User: The target is 1-acyl-sn-glycerol-3-phosphate acyltransferase from the Terrabacteria group.

Target sequence: MPVSLLFRTVRAIQTWIAMTGIRLTARYIFRLRIEVAGRAQIPRGEALIVVGGPHRNWIDGFLMLFVMPNLPRMVFLGSETAQRIWWRRLVLWLTGAFQPVSTTSALNRDALEAGLGVLGRGERLGIFPEGWDHMTDPAREIGNLRRGVAFLAQHSQCRVLPISFAGTTELWRGKTLRVQIGTPIAPPAPESGKATQLTWSESLRATLQAQQPADPPTRPLHEREWPWLTTWLD

Starting binder: HKLNYFEMFFLFYFLVQGNEAVADAFDKVFEKIKKKGDGKATFDEFLELSKDATSKVSEENVFLARLIFSR

Structure prediction before any mutation:
Amino acid sequence: MPVSLLFRTVRAIQTWIAMTGIRLTARYIFRLRIEVAGRAQIPRGEALIVVGGPHRNWIDGFLMLFVMPNLPRMVFLGSETAQRIWWRRLVLWLTGAFQPVSTTSALNRDALEAGLGVLGRGERLGIFPEGWDHMTDPAREIGNLRRGVAFLAQHSQCRVLPISFAGTTELWRGKTLRVQIGTPIAPPAPESGKATQLTWSESLRATLQAQQPADPPTRPLHEREWPWLTTWLD
Amino acid sequence: HKLNYFEMFFLFYFLVQGNEAVADAFDKVFEKIKKKGDGKATFDEFLELSKDATSKVSEENVFLARLIFSR
């Protein structure tokens, strides 16, 4: 068997095992009810920048993985998830979706080059482009987007798929979570300047905001089964 | 302990994080190992022979690989 075929086969199996495990855990252990709309809008057979918002919890990346086709592979770029606890690093590696990078800024060269590399391979790049100051905010408002997403879209010329979440701020066993997949957005023109990138980023923010699903029902804290799920993989 | 073909393959796969672009380098490394002996190598022998393809791998990933593939 050619080594390249073996690589592709092992990667497909790894992705399948990880995604099956995520789906079984969500369905049978956490009993989550994940309501997805707009799945037909997902482009097929092309590299994509998949943008999520509002980003409020650890589960947001797993929701993105849950709703997207297994192939082509989705990759998240992140730092500060490099935990000293080795088993968490192993779990992230087993998903096949995490690639650590520097956290210095939205224009961090290593992160941008890694992202362009992912897209250049024909893979999907998952991004949560909000700043960290919105991570714990219960408000539904999508914060300002960092310019890195506009740069990646412009230089890759990949379409951007906006995905909006509701219900992710607090978790409990049996909770309903909602995901809205939007219409793919064209990248900025290749010669776009910074002013055009900022206008494009605001249009993306507005799209994420406008397509947010309605909040799912809540429960008082004393009625929540396994409320520790809210911070489980922080 | 010496790694067989599949153990070396999965070690390489982990180190390059499934990067298919460098997949062919594995064949070259394994051919070198076959020329020198029984088609097996220790973790450190394999790492040294594959360093051209794996030199950009972080020290943290090498540490995790050693934990997984070396007793």
């Amino acid at each position: 068997m050619p080594v390249s075929l073996l690589f592709r086969t092992v990667r497909a199996i790894q992705t399948w095992i990880a995604m099956t495990g995520i789906r079984l855990t969500a369905r049978y252990i956490f009993r989550l009810r994940i309501e997805v709309a707009g799945r037909a809008q997902i482009p097929r057979g092309e590299a994509l920048i998949v943008v999520g918002g509002p980003h409020r919890n650890w589960i947001d990346g797993f929701l993105m993985l849950f709703v997207m086709p297994n192939l082509p592979r989705m990759v998240f770029l992140g730092s500060e998830t490099a935990q000293r606890i080795w088993w968490r690093r192993l779990v992230l590696w087993l998903t096949g979706a995490f690639q650590p990078v520097s956290t210095t800024s939205a224009l961090n060269r290593d992160a941008l080059e890694a992202g362009l590399g992912v897209l250049g391979r024909g893979e999907r790049l998952g991004i949560f482009p909000e700043g960290w100051d919105h991570m714990t905010d219960p408000a539904r408002e999508i914060g300002n987007l960092r310019r890195g997403v506009a740069f990646l879209a412009q230089h890759s010329q990949c379409r951007v798929l906006p995905i909006s979440f509701a219900g992710t701020t607090e978790l409990w066993r049996g909770k309903t979570l909602r995901v809205q997949i939007g219409t793919p957005i064209a990248p900025p023109a290749p010669e776009s300047g910074k002013a055009t990138q900022l206008t494009w980023s605001e249009s993306l923010r507005a799209t994420l905001q406008a397509q947010q699903p309605a909040d799912p029902p809540t429960r008082p804290l004393h009625e929540r089964e396994w409320p520790w799920l809210t911070t489980w993989l922080d | 302990h010496k790694l067989n073909y599949f153990e070396m393959f999965f070690l390489f796969y982990f180190l390059v994080q499934g990067n298919e672009a460098v997949a062919d380098a594995f064949d070259k490394v394994f051919e070198k190992i076959k020329k020198k002996g029984d088609g097996k190598a220790t973790f450190d022998e394999f790492l040294e022979l594959s360093k051209d393809a794996t030199s950009k791998v972080s020290e943290e990933n090498v540490f995790l690989a050693r934990l997984i593939f070396s007793r």

Model: All structures and binding effects discussed here are computed predictions, not measurements.

User: What does the swap N19L do to the starting binder?

Model: N19, in a binder loop, only grazes target F7. Leucine is predicted to impair binding, so the starting design remains the reference. The mutant has no reliable bound pose. Asparagine may support a loop shape that leucine suits poorly, but its faint contact does not explain the loss.

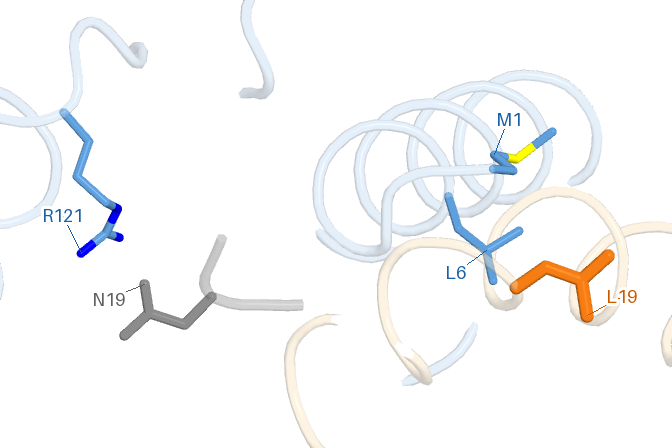
N19L is laid onto the earlier pose near target M1, L6 and R121, with the old side chain gray, the new one orange and target residues blue. In every panel, a dashed line is a polar contact in that particular model; the text counts only contacts that most of the models share.

User: What about E60D?

Model: E60, in binder helix 4, forms a salt bridge with target R89. Predicted binding is essentially unchanged, and the reference keeps E60. The shorter aspartate retains the charge but hardly reaches R89, suggesting that this particular bridge contributes little.

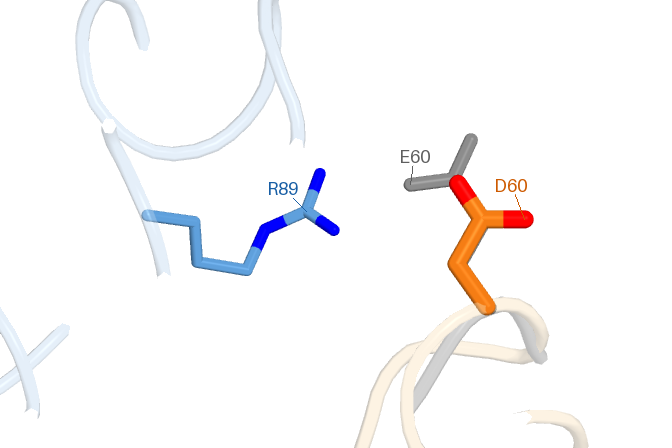
E60D is shown beside target R89, with the old binder laid onto the new pose.

User: How does V22F fare?

Model: V22 sits in binder helix 2 without a steady target contact. The mutant is predicted to bind better and becomes the reference. F22 has no steady contact in this model either, but binder A23 now packs against target V3 and S4, while binder G18 loses its backbone hydrogen bond to target R11. The larger ring may act indirectly, adjusting how helix 2 sits.

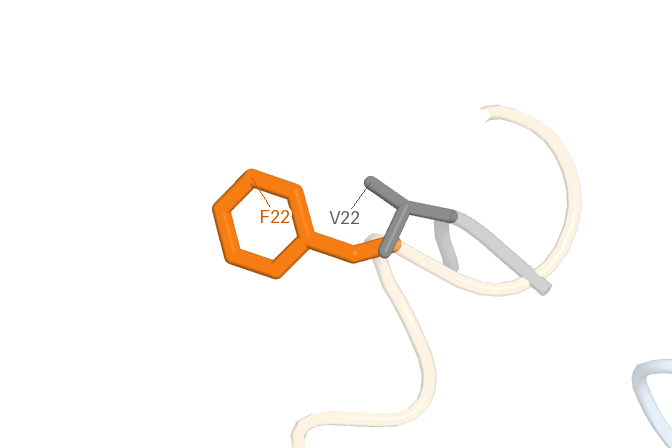
V22F is shown with no target residue close enough to draw.

User: What happens with Y13F?

Model: Y13, in binder helix 1, lies against target F7, V10, R11 and W93 and hydrogen-bonds to Q14. The predicted effect is strongly negative, so tyrosine stays. No dependable pose emerges. Phenylalanine keeps the ring and lacks only the hydroxyl, which points to the bond with Q14 as an important anchor.

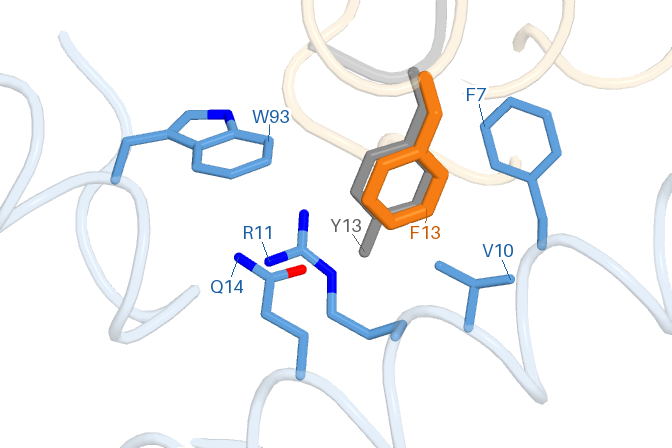
Y13F is shown among target F7, V10, R11, Q14 and W93.

User: And Y13W together with G18A?

Model: Binder Y13 has those same contacts, while loop residue G18 brushes target F7 and R11. This pair is predicted to diminish binding greatly and is dropped. The mutant cannot be placed with confidence. Tryptophan is bulkier and lacks tyrosine's hydroxyl, and alanine restricts a backbone that glycine leaves flexible, so either could be responsible.

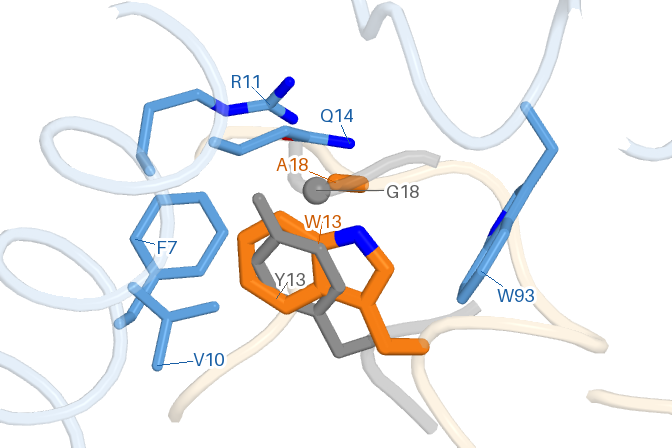
Y13W and G18A appear with target F7, V10, R11, Q14 and W93.

User: What if Y13W comes with Q17M?

Model: Alongside Y13 and its bond to target Q14, this changes binder loop residue Q17, which rests on target P100. The mutant is predicted to bind far worse, leaving the reference as it is. Again the pose is uncertain. Neither swap is isolated, but every mutant lacking Y13 suffers, consistent with a need for tyrosine's ring and hydroxyl together.

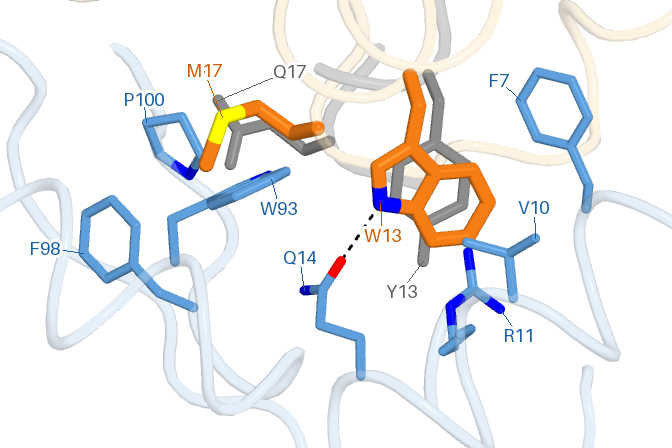
Y13W and Q17M appear with target F7, V10, R11, Q14, W93, F98 and P100.

User: What do Q17P and E31A do?

Model: Binder Q17 touches target P100, and E31, in binder helix 2, has no steady partner on the target. Together the swaps are predicted to improve binding, and both enter the reference. P17 still meets P100. Binder Y13 gains a hydrogen bond to target R11 and packing against Q14, and binder N19 reaches target F7, while binder V16 and E20 lose their packing on target F7 and R8, respectively. Proline may stiffen the loop in a useful shape, though its share cannot be separated from that of E31A.

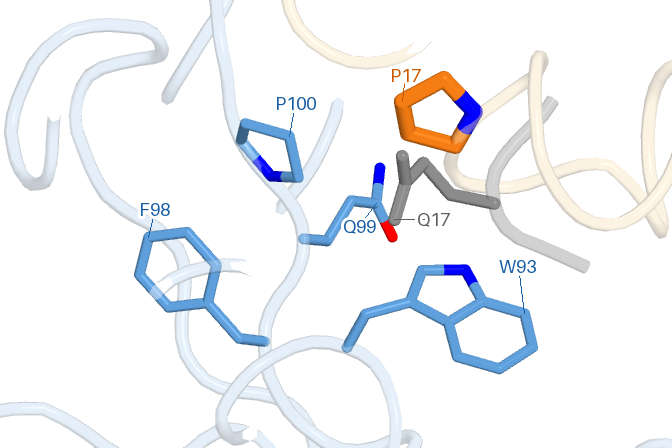
Q17P is shown near target W93, F98, Q99 and P100.

User: How about P17Q, E60S and N61F?

Model: Binder P17 rests on target P100; in helix 4, E60 packs against target R89 and N61 hydrogen-bonds to it. The predicted effect is negative, and none is kept. Q17 now touches target W93, S60 skims W86, and F61 finds no steady contact. The contacts just gained by binder Y13 and N19 disappear. Loosening the loop, giving up the polar hold on R89, or both could account for this.

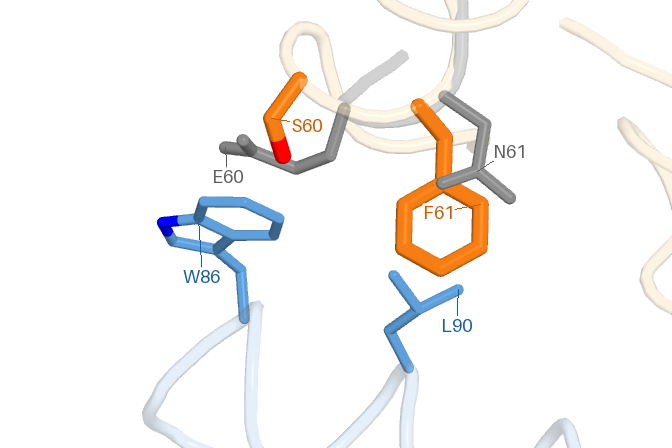
E60S and N61F appear near target W86 and L90, with the old binder laid onto the new pose.

User: What follows from F9I, F10V and F26L?

Model: In binder helix 1, F9 covers target L6, F7 and V10, and F10 touches V10; F26, in helix 2, meets target V3 and F7. The combination is predicted to impair binding severely and is set aside. No trustworthy pose remains. All three replacements are hydrophobic but smaller, so this surface may need the breadth of aromatic rings, though no single swap can be blamed.

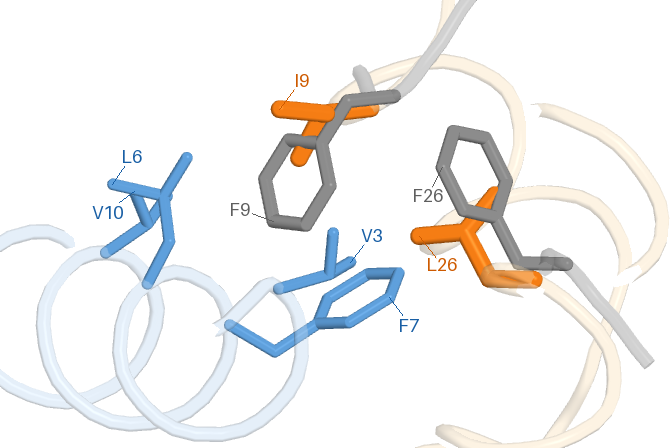
F9I and F26L are shown with target V3, L6, F7 and V10.

User: And E20A, A23D and E60R?

Model: Binder loop residue E20 forms salt bridges with target R11 and R73, though it lies near the like-charged E123. Binder A23 fits against target V3, S4 and F7, and E60 against target R89. This mutant is predicted to bind much worse, so the reference stands. Its placement is unresolved. Each swap has a plausible cost: removing salt bridges, pushing a charge into a largely nonpolar contact, or setting one arginine beside another.

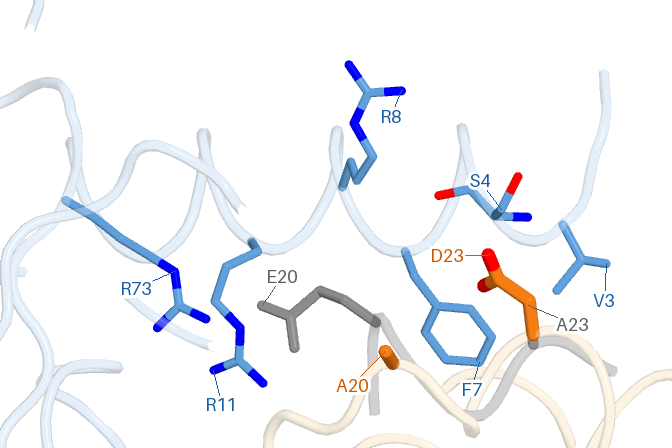
A23D and E20A are laid onto the earlier pose near target V3, S4, F7, R8, R11 and R73.

User: What does F12W do?

Model: F12, in binder helix 1, leans on target F7. Tryptophan is predicted to diminish binding and is not adopted. W12 makes no steady contact, and the binder also loses Y13's hydrogen bond to target R11, N19's packing on target F7 and E20's bridge to target R73. The larger ring probably displaces its neighbors.

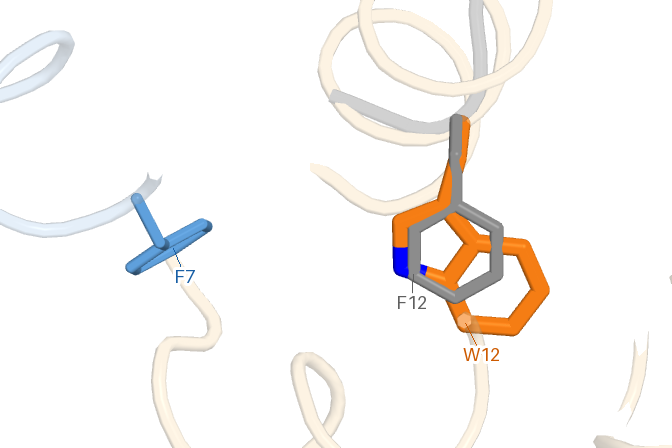
F12W is shown beside target F7.

User: And F12V?

Model: This replaces the same binder ring against target F7. The predicted effect is sharply negative, so F12 stays. With no credible pose, the reason is uncertain, but valine may leave a gap where tryptophan crowds, and its branched side chain is less suited to a helix.

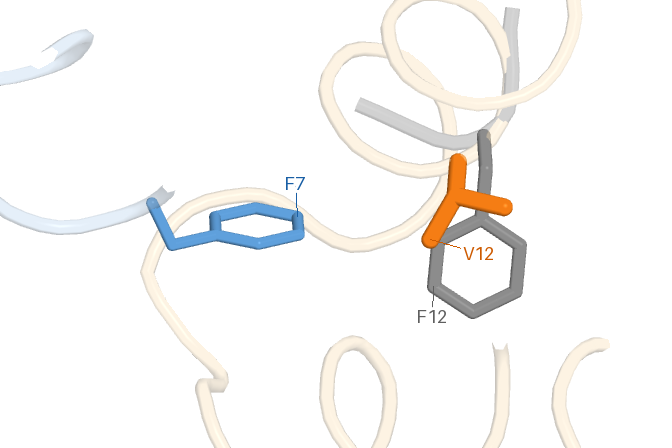
F12V is shown beside target F7.

User: What happens with V16T, F63K and L64I?

Model: Binder V16, in the loop, and F63, in helix 4, have no steady target contacts, while L64 lies on target W86 and L90. The trio is predicted to boost binding greatly, making this mutant the reference. I64 packs against W86 and R89; T16 and K63 still lack steady contacts. Binder F14 gains target L90, and binder E20 packs against target R121 and forms a salt bridge with it. Binder F12 and N19 leave target F7, and Y13 loses its hydrogen bond to target R11. The binder seems to settle differently, but no single swap can take the credit.

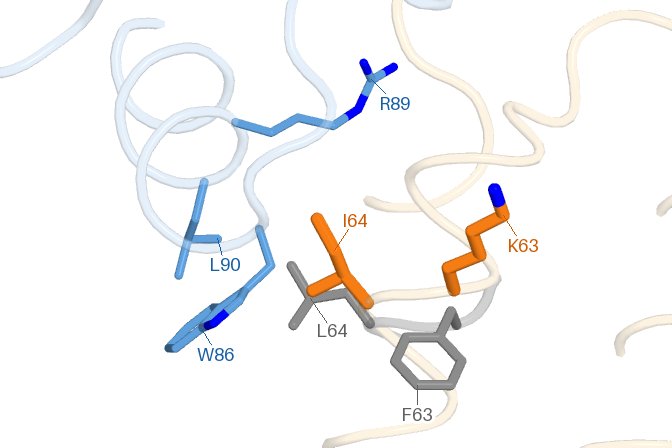
L64I and F63K appear with target W86, R89 and L90.

User: How do F26Y and E60M fare?

Model: Binder F26 touches target V3. Binder E60 now has a backbone hydrogen bond to target E80, packing on E80 and R89, and a salt bridge with R84. The mutant is predicted to bind worse and is discarded. Y26 keeps V3, while M60 lies against W86 and R89 without either polar link. Binder F12 and A23 regain target F7, but P17 loses target P100 and E20 loses target R121. The missing charge is a likely cause, though Y26 may contribute.

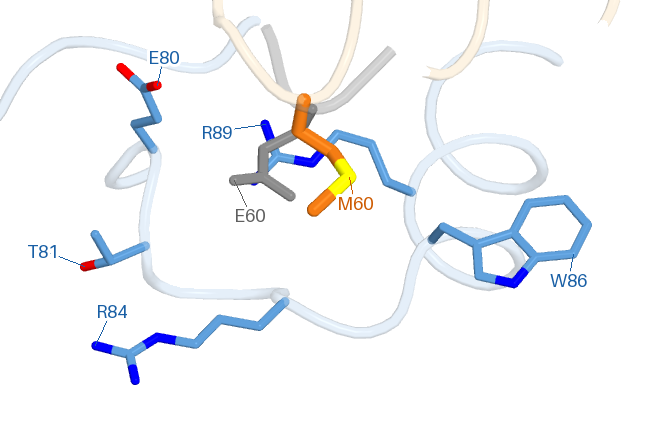
E60M is shown among target E80, T81, R84, W86 and R89.

User: What about E60F with L67I?

Model: Binder E60 engages target E80, R84 and R89, whereas L67, also in helix 4, has no steady target contact. These swaps are predicted to impair binding, and neither is retained. F60 packs against R84, W86 and R89, and I67 remains without a steady partner. Hydrogen bonds from binder E59 to target E80 and from binder N61 to target R89 vanish. Nonpolar packing appears to be a poor substitute for this polar network, although L67I is not tested alone.

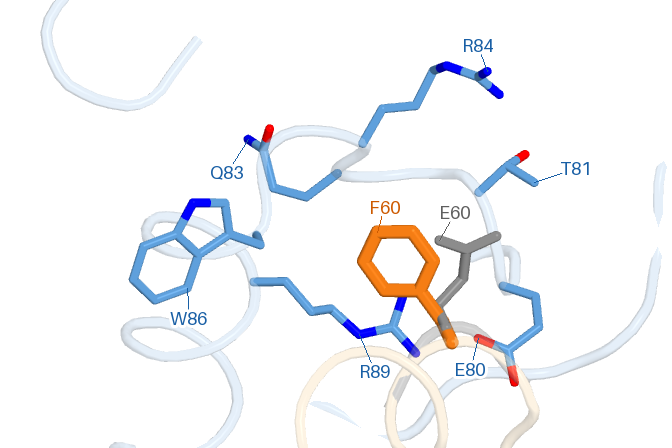
E60F is shown among target E80, T81, Q83, R84, W86 and R89.

User: And E60S alone?

Model: Binder E60 starts with the same links to target E80, R84 and R89. The predicted effect is negative, so glutamate remains. S60 keeps the backbone bond to E80 and the packing on R89, and adds another hydrogen bond to E80, but loses the E80 packing and the R84 salt bridge. That suggests the negative charge matters, which also fits aspartate being tolerated earlier.

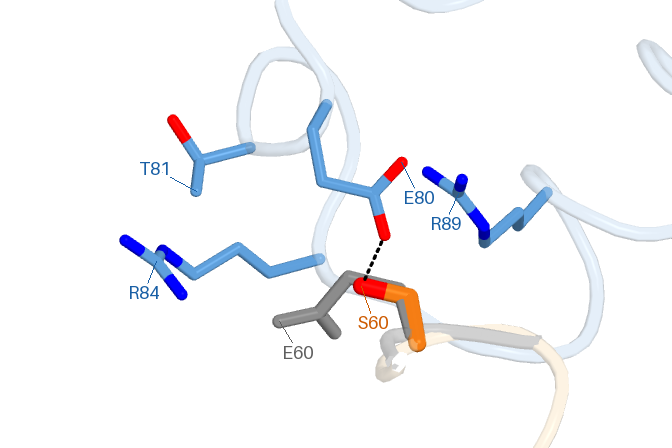
E60S is shown among target E80, T81, R84 and R89.

User: What do F9H and F26L do?

Model: Binder F9 sits against target L6, F7 and V10, and F26 against target V3. The pair is predicted to diminish binding drastically, and the reference is unchanged. No convincing pose is found. Polar histidine probably suits this greasy patch poorly, but F26L is present in both mutants that alter F9, so the positions cannot be judged separately.

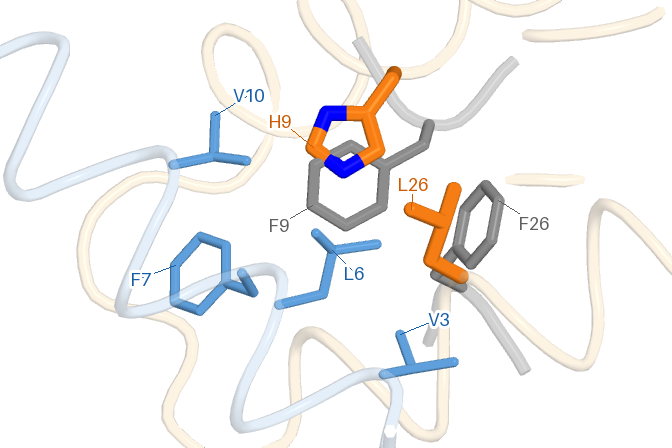
F9H and F26L are shown with target V3, L6, F7 and V10.

User: Which design is best overall?

Model: It carries V16T, Q17P, V22F, E31A, F63K and L64I. It is predicted to bind far better than the start, with a confidently modelled interface.

Final binder: HKLNYFEMFFLFYFLTPGNEAFADAFDKVFAKIKKKGDGKATFDEFLELSKDATSKVSEENVKIARLIFSR

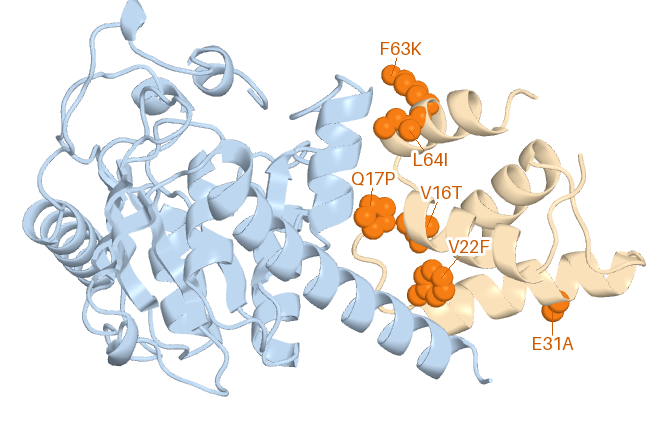
The whole final complex shows the target in pale blue and the binder in pale orange, with side chains that differ from the start as orange spheres.

User: What does this target want from a binder?

Model: The predictions favor an aromatic face on binder helix 1, with F9, F10, Y13 and F14 covering target L6, F7, V10, L90 and W93. Tyrosine at 13 is the clearest preference, its hydroxyl bonding to target Q14. Phenylalanine is favored over valine or tryptophan at 12, although its direct contact is absent from the final model. On helix 2, F22, a small A23, F26 and D27 gather around target V3.

Around that core, the predictions favor acidic binder residues facing arginines: E20 with target R11 and R121, and E60 with target R84. Binder S58, E59 and N61 add hydrogen bonds at target E80 and R89, while nonpolar P17 and I64 rest on target P100 and W86, respectively.

They disfavor replacing Y13, resizing F12, putting leucine at 19 or neutralizing E60. Less certainly, because those swaps come in groups, they also argue against shrinking the other interface rings or placing polar side chains at binder positions 9 and 23.